# Mutating a nanobody against a dasyurid galectin

The target is a galectin from Dasyuridae, possibly a single domain of it: SLQEMVAYKMSLRHGTCIKIVGDIPRDAKQYMINLGKDEFNIGLHFNPRFNHENIIKKIVCNSKSDGMWGKELREQDFPFVPGTTAEISITFEANGFKVRLPDGFEFTFPNRLKLQNLNYLEIGRDILVRSVTFK

The starting nanobody, numbered sequentially rather than by an antibody scheme: QVQLQESGGGVVGPGGSLRLACAFSGRLDDDFALAWFRQTPGEERDFVAAIAISTGRTSYGDFVEGRFTITRDNAKNTVNLQMNFLKPEDTADYYCAALGDSPDAGPYDYWGQGTQVTVSS

Structure prediction before any mutation:
Amino acid sequence: SLQEMVAYKMSLRHGTCIKIVGDIPRDAKQYMINLGKDEFNIGLHFNPRFNHENIIKKIVCNSKSDGMWGKELREQDFPFVPGTTAEISITFEANGFKVRLPDGFEFTFPNRLKLQNLNYLEIGRDILVRSVTFK
Amino acid sequence: QVQLQESGGGVVGPGGSLRLACAFSGRLDDDFALAWFRQTPGEERDFVAAIAISTGRTSYGDFVEGRFTITRDNAKNTVNLQMNFLKPEDTADYYCAALGDSPDAGPYDYWGQGTQVTVSS
């Protein structure tokens, strides 16, 4: 997998909002944002798929616990356009990850791993990161 | 097709050490992780340790508390678990696994047959 940015040994508590701004290439197939404890324990795998693994224009979310992926959830809203800049805000809460998309739509992915903090951030695939802001 | 075979289990006194090995054959993509799990009869499997093939980064179950170390030997195609300061509660069947990195879940996880570790006073 192509890795654009990775951070380890963070200590982000509940309530932290992470804002990611990145450029989507014109030929993008997918990109992803991983937040968790480490690469084996991912609380949120956020994976917009433009055209990947027979999934077209869907946001696929999942978790990974002890190296094993959980049940996939798919979001129908897809406000990402190849060749443009995307802004995504993710607020880490005790009950889940509140994701705000560029069109203002919000959804919450459950905190299946019951994480108390986030120690790991990875952004990759078809996205070029302009900024990552923690608030 | 990947096959995994554990070895190194046995009987040891409290405070002792054992080294488990998992030999794997076949081809694993770089995005797999190699892992150890353990299970006692009637219980769910507990995560012990994992190592990512591509990065070498590791993770351990909370109960390990620094007592176990997972390492990979590329020359021998093995993944090893060094277990120190063993306690009676570490008694279990220990399983090696190769875990695929597919978020869609699926058929790419491979498991060994297990090796018994018994810690007796």
């Amino acid at each position: 997998s192509l890795q654009e940015m990775v951070a380890y040994k963070m200590s982000l508590r509940h309530g932290t909002c992470i804002k990611i701004v990145g450029d989507i290439p014109r030929d993008a197939k997918q990109y992803m944002i991983n937040l968790g404890k480490d690469e084996f324990n991912i609380g949120l795998h956020f994976n917009p798929r433009f055209n990947h693994e027979n999934i077209i224009k869907k946001i696929v979310c999942n978790s990974k616990s002890d190296g094993m992926w959980g049940k996939e959830l798919r979001e129908q809203d897809f406000p990402f356009v190849p060749g443009t800049t995307a802004e995504i805000s993710i607020t880490f809460e005790a009950n889940g990850f509140k994701v705000r998309l560029p069109d203002g739509f919000e959804f919450t992915f459950p905190n299946r791993l019951k994480l108390q903090n986030l120690n790991y951030l990875e952004i990759g695939r078809d996205i070029l990161v302009r900024s990552v802001t923690f608030k | 097709q990947v096959q995994l075979q554990e070895s190194g289990g046995g009987v040891v006194g409290p405070g002792g050490s054992l080294r488990l090995a998992c030999a794997f054959s076949g081809r694993l993509d770089d995005d797999f992780a190699l892992a150890w799990f353990r299970q006692t009869p009637g219980e769910e499997r507990d995560f012990v340790a994992a190592i990512a093939i591509s990065t070498g980064r590791t993770s351990y179950g909370d109960f390990v508390e620094g007592r176990f170390t997972i390492t990979r030997d590329n020359a021998k195609n093995t993944v090893n678990l060094q277990m120190n300061f063993l306690k009676p509660e570490d008694t279990a069947d220990y399983y090696c696994a190769a875990l695929g990195d597919s978020p869609d879940a699926g058929p790419y996880d491979y498991w060994g047959q297990g090796t018994q570790v018994t810690v007796s006073s």

Every structure and outcome here comes from computation, not measurement.

## Trial 1

Do R57L, S59I, S102L and P103Y push the nanobody's predicted affinity up or down? Down, a long way.

In the starting design, CDR2's R57 forms a salt bridge with target E39, and S59 rests against target F40. In CDR3, S102 grazes target W69, while P103 sits against target H45 and W69. The variant has no reliable pose. Losing a charge pair or crowding the loop could be responsible, but the mutations cannot be separated.

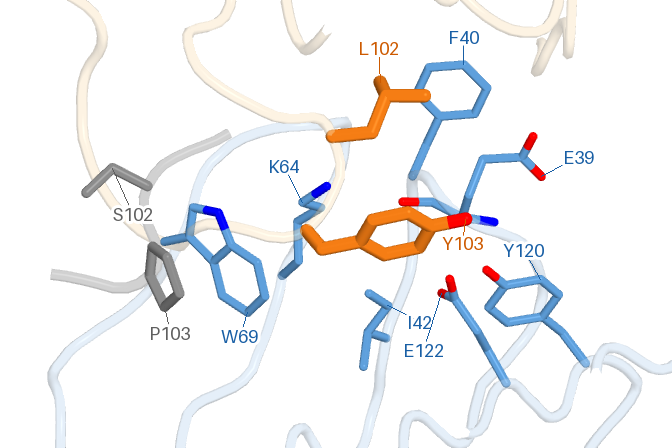
P103Y and S102L are overlaid on the starting pose with target residues including K64 and W69, with old side chains gray, new ones orange and the target's blue. Dashes in these pictures mark polar contacts in a single prediction; the text goes by what most predictions agree on, which may be fewer bonds.

## Trial 2

Would a variant with A50L, I51L, S59R and P103L be expected to lose grip? Yes, its predicted grip loosens sharply.

The binder's A50 and S59 lie against target F40, I51 brushes it, and P103 meets target H45 and W69. The variant cannot be placed with confidence. Three compact residues become larger, so crowding is a plausible cause.

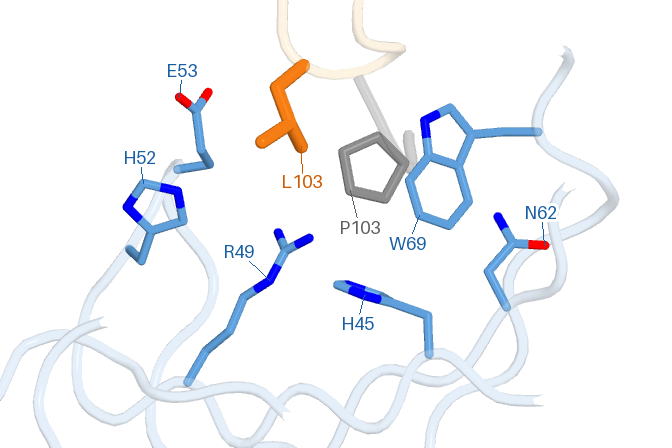
P103L is overlaid on the starting pose with target H45, R49 and W69.

## Trial 3

Is the A33S variant a stronger or a weaker predicted binder? Much weaker, it seems.

A33, in CDR1, sets its methyl group against target F40. Serine adds only a hydroxyl, yet the pose becomes uncertain. The contacts do not explain so large an effect, and the starting design remains the incumbent.

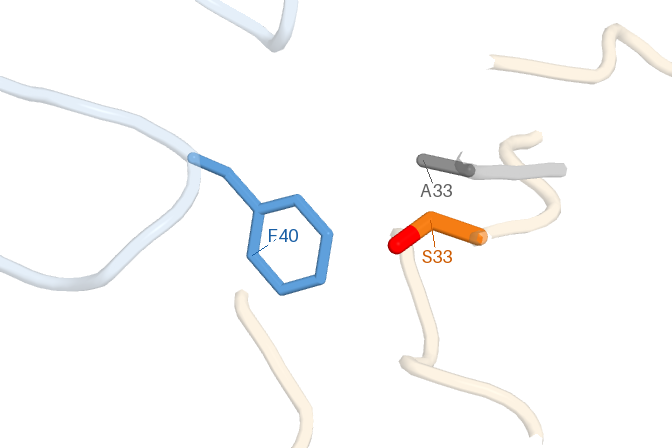
A33S is shown beside target F40.

## Trial 4

Which word fits the predicted binding of D109N, stronger or weaker? Stronger.

CDR3's D109 has no consistent contact with the target, and N109 only brushes target M68. Removing a negative charge may suit this greasy neighbor, or a surface rich in acidic residues, though so light a contact explains little. D109N enters the incumbent.

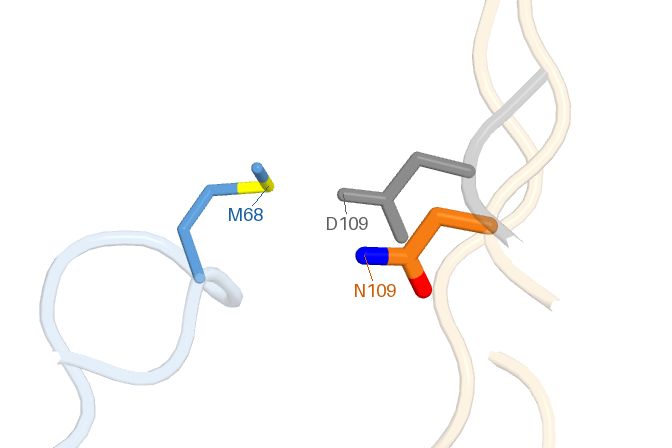
D109N is shown beside target M68.

## Trial 5

Do A33S, D101N and G106A make a better or a worse binder? A better one, by prediction.

S33 touches target F40 more lightly than alanine did. CDR3's D101 had a salt bridge with target K64 and a backbone hydrogen bond to target W69, whereas N101 bonds to both through its backbone. A106, like the glycine before it, has no lasting contact. Elsewhere, the binder's G100 gains a backbone bond to target W69, and D104 a hydrogen bond to target H52.

CDR3 may be seating better, though no single mutation can take the credit. All three carry forward, including A33S, which fared so poorly alone in the starting design.

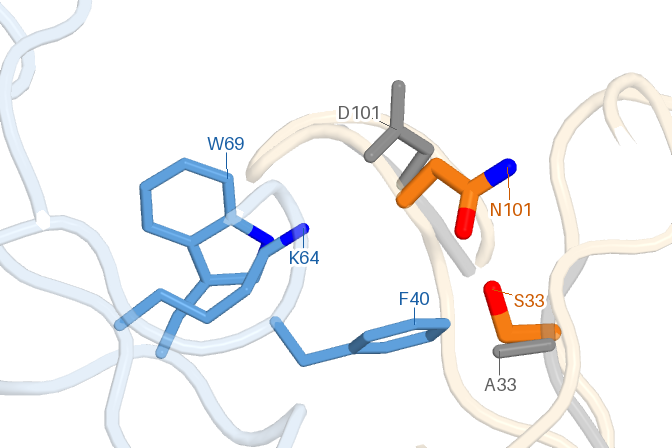
D101N and A33S are shown with target F40, K64 and W69.

## Trial 6

Is P107D predicted to raise affinity? No, it lowers it greatly.

CDR3's P107 makes no persistent contact, yet with aspartate there the complex has no dependable pose. The contacts offer no explanation. Proline may help shape this version of the loop.

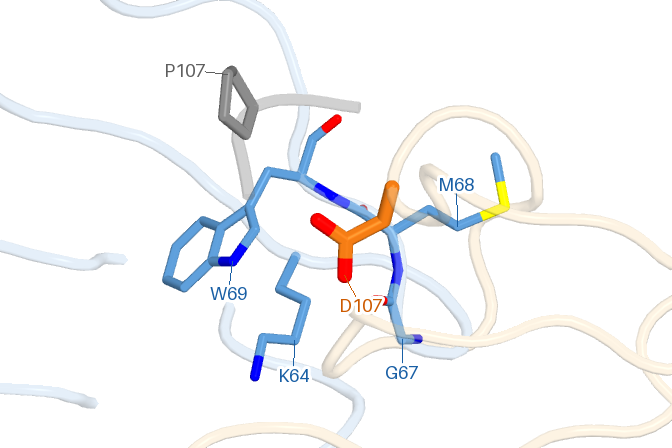
P107D is overlaid on the incumbent's pose with target K64, G67, M68 and W69.

## Trial 7

Does A52S move predicted affinity up or down? Neither, it seems.

CDR2's A52 rests against target F40, while S52 instead hydrogen-bonds to target E39. A small polar contact appears to be an even trade for a small nonpolar one, and the incumbent stays.

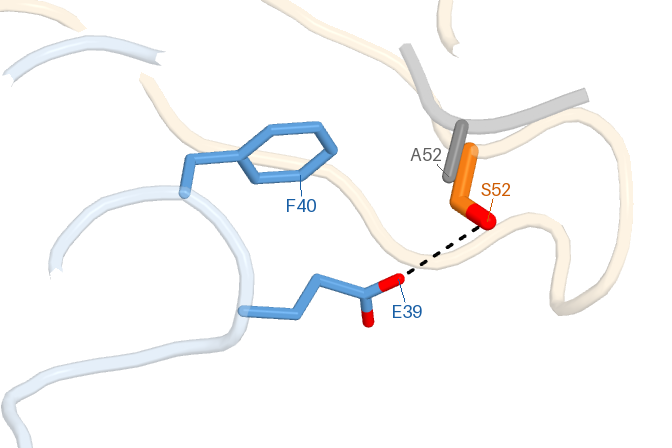
A52S is shown with target E39 and F40.

## Trial 8

Would L34M, I53L, G100P and P107D loosen the modelled grip? No, they tighten it.

Binder positions 34, 53 and 107 have no regular target contact before or after. P100 keeps glycine's backbone bond to target W69. The changes appear elsewhere: framework F37 reaches target D66, framework D62 forms a salt bridge with target K37, and R57 hydrogen-bonds to target Y8. The binder gives up the hydrogen bonds from T55, N101 and D104 to target E39, K64 and H52, respectively.

Perhaps P100 supplies stiffness that P107 once provided, which would explain why P107D is now tolerated, but no variant isolates that effect. All four mutations join the incumbent.

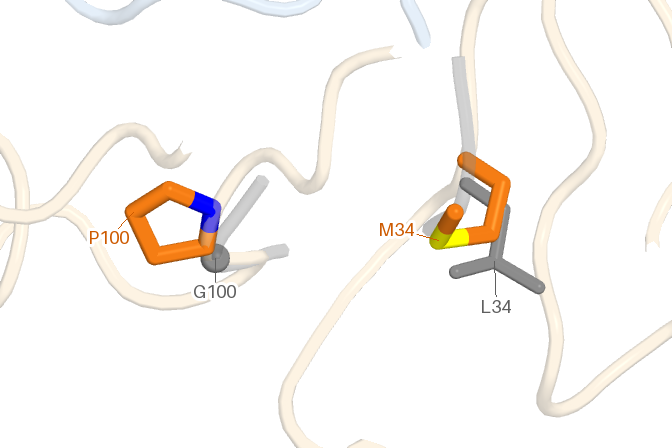
G100P and L34M are shown, with no target residue close enough to draw.

## Trial 9

Is a variant with S33D, S59Y and S102L a stronger or a weaker candidate? Weaker, the prediction says.

D33 stays against target F40 and adds a salt bridge with target K64. Y59 keeps its contact with target F40 and trades serine's hydrogen bond to target D38 for one to target D66, also reaching target N41. L102 loses the backbone bond to target W69 and only skims the surface.

Although N101 and P103 gain backbone bonds, the binder loses the F37, D62 and R57 contacts acquired in trial 8. The new side chains may shift the nanobody enough to cost more than they add.

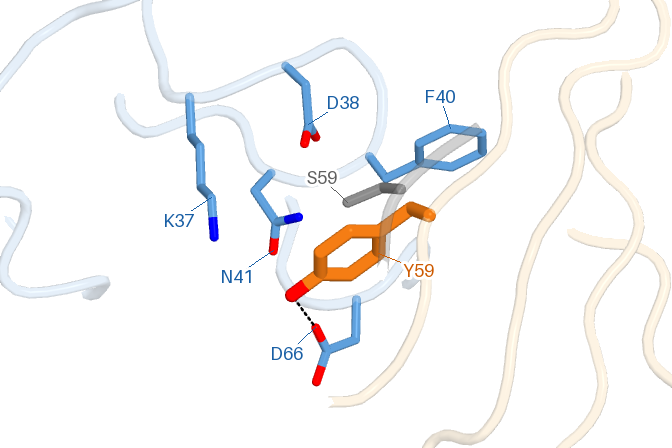
S59Y is shown with target K37, D38, F40, N41 and D66.

## Trial 10

With L28I, D31I and P103A, is predicted binding stronger or weaker? Far weaker.

CDR1's L28 and D31 have no stable target contact, while P103 lies against target H45 and W69. No trustworthy pose emerges. Alanine offers those rings less surface and frees the backbone, making it a natural suspect, but the isoleucines could also disturb CDR1.

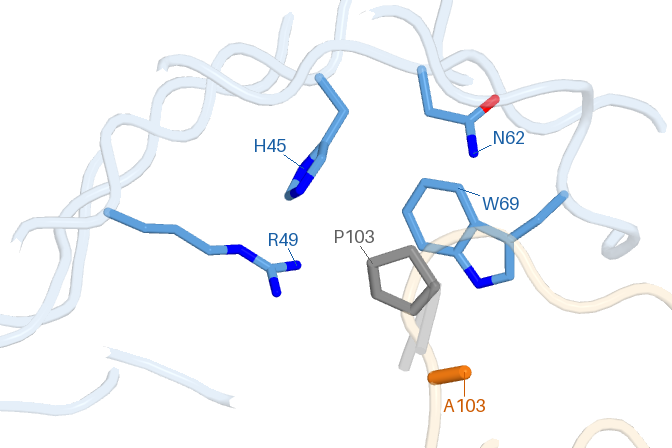
P103A is overlaid on the incumbent's pose with target H45, R49, N62 and W69.

## Trial 11

Do S33G, T58S and D104N turn this into a better or a worse binder? A much worse one, as modelled.

In the incumbent, S33 rests on target F40 and T58 grazes it. D104 forms a salt bridge with target R49, despite lying near the acidic target residues E53 and E72. Asparagine would ease that repulsion but sacrifice the bridge, and glycine removes a side chain from beside target F40. Either loss might matter, but the pose is too uncertain to tell.

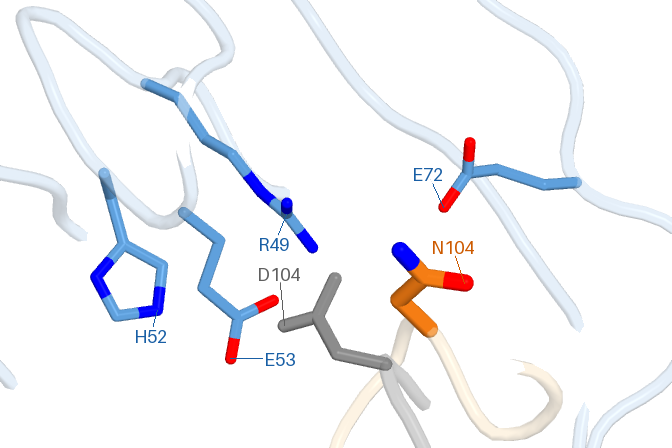
D104N is shown with target R49, H52, E53 and E72.

## Trial 12

Do I51T, S59V and N101K bring a predicted gain in affinity? No, they reduce it.

T51 brushes target F40 as isoleucine did, and K101 keeps the backbone bond to target W69. V59 touches target D38 and F40 but cannot make serine's hydrogen bond to the aspartate. The binder's A52 also loses contact with target F40, while D104 regains its bond to target H52. A nonpolar group beside a carboxylate may be costly, as may a new positive charge near target K64.

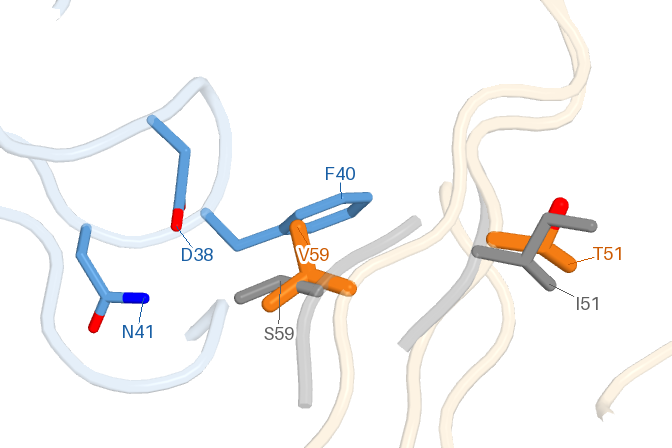
S59V and I51T are shown with target D38, F40 and N41.

## Trial 13

Which way do R57Y, T58W, P103V and N109Y push predicted affinity? Down.

Y57 still lies against target Y8 and E39, but without arginine's hydrogen bond and salt bridge. W58, for all its bulk, only grazes target F40. V103 keeps proline's contacts and adds target N62, and Y109 settles against target M68 and bonds to the backbone of target W69.

Elsewhere, N101 and D104 regain hydrogen bonds, while the binder's F37, A52 and L99 lose contact with target D66, F40 and M68, respectively. The lost packing and charge pair may outweigh the gains.

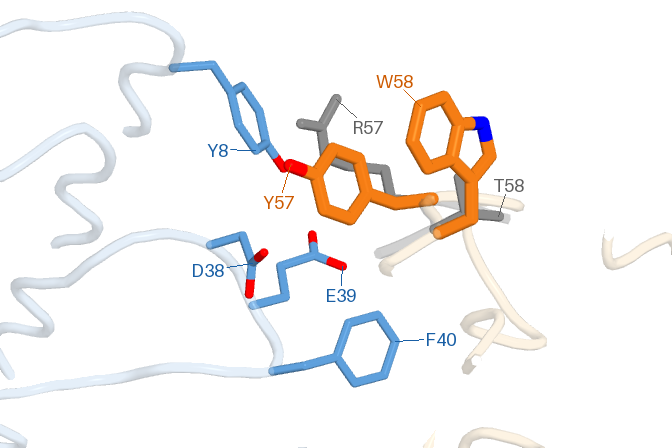
R57Y and T58W are shown with target Y8, D38, E39 and F40.

## Trial 14

Would A52S, made in the present incumbent, cost it grip? No, the predicted grip stays about the same.

This time S52 keeps alanine's contact with target F40 while hydrogen-bonding to target E39, as does the binder's T55. Such bonds may merely replace bonds to water. The mutation is not kept.

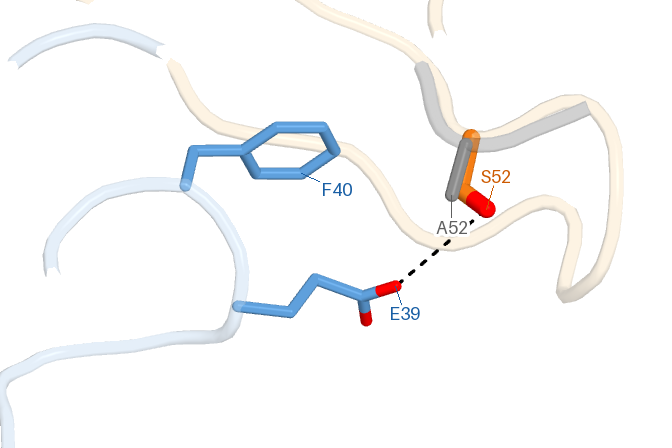
A52S is shown beside target E39 and F40.

## Trial 15

Is the S102D variant a stronger or a weaker candidate? Neither; it is predicted to be equivalent.

S102 makes a backbone bond to target W69, which D102 merely brushes. The binder's R57 also loses its hydrogen bond to target Y8. Neither bond appears essential, and the incumbent stands.

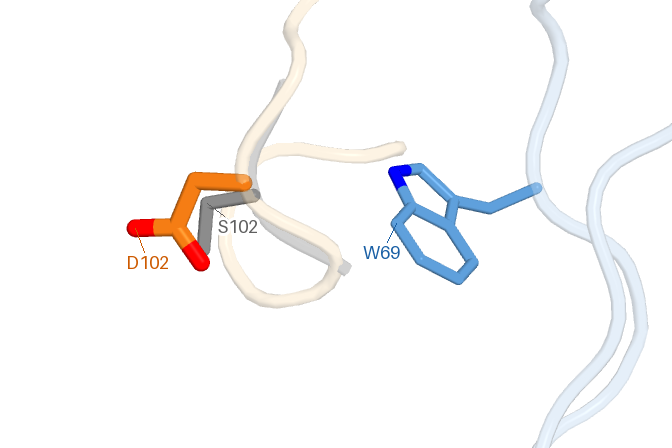
S102D is shown beside target W69.

## What this galectin wants

The best design comes from trial 8 and carries A33S, L34M, I53L, G100P, D101N, G106A, P107D and D109N. It has a confidently modelled interface and is predicted to bind far better than the start.

Its sequence is: QVQLQESGGGVVGPGGSLRLACAFSGRLDDDFSMAWFRQTPGEERDFVAAIALSTGRTSYGDFVEGRFTITRDNAKNTVNLQMNFLKPEDTADYYCAALPNSPDAADYNYWGQGTQVTVSS

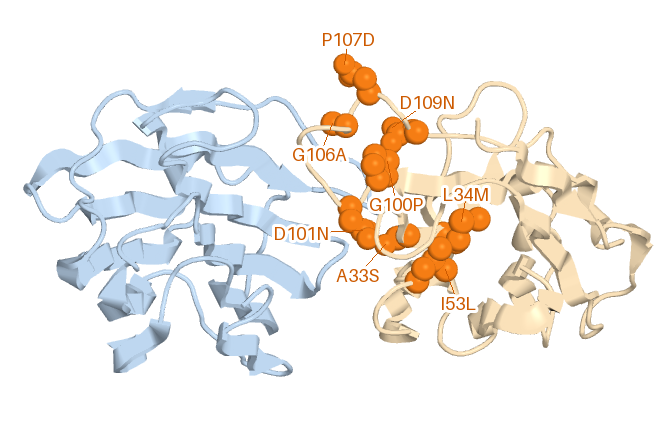
The final complex shows the target in pale blue, the binder in pale orange and the side chains that differ from the start as orange spheres.

The predictions favor small side chains around target F40, supplied by the binder's S33, A50, A52 and S59, with serine equally acceptable at 52. Target M68 is covered by the nonpolar F37, L99 and W111, and target D66 by F37 and F47. Target W69 takes backbone bonds from binder positions 100 to 102, with P103 and A106 resting against it.

The favored design pairs the binder's R57, D62 and D104 with target E39, K37 and R49, respectively. A salt bridge to target K64 appears dispensable, and neutral asparagine is preferred to aspartate at binder position 109.

The predictions discourage replacing the binder's R57, S59, P103 or D104. Every variant that does so fares worse, although each also carries other mutations. Extra bulk or hydrogen bonds are no guarantee of a gain, and context matters: A33S and P107D each fare badly alone, yet both belong to the best design.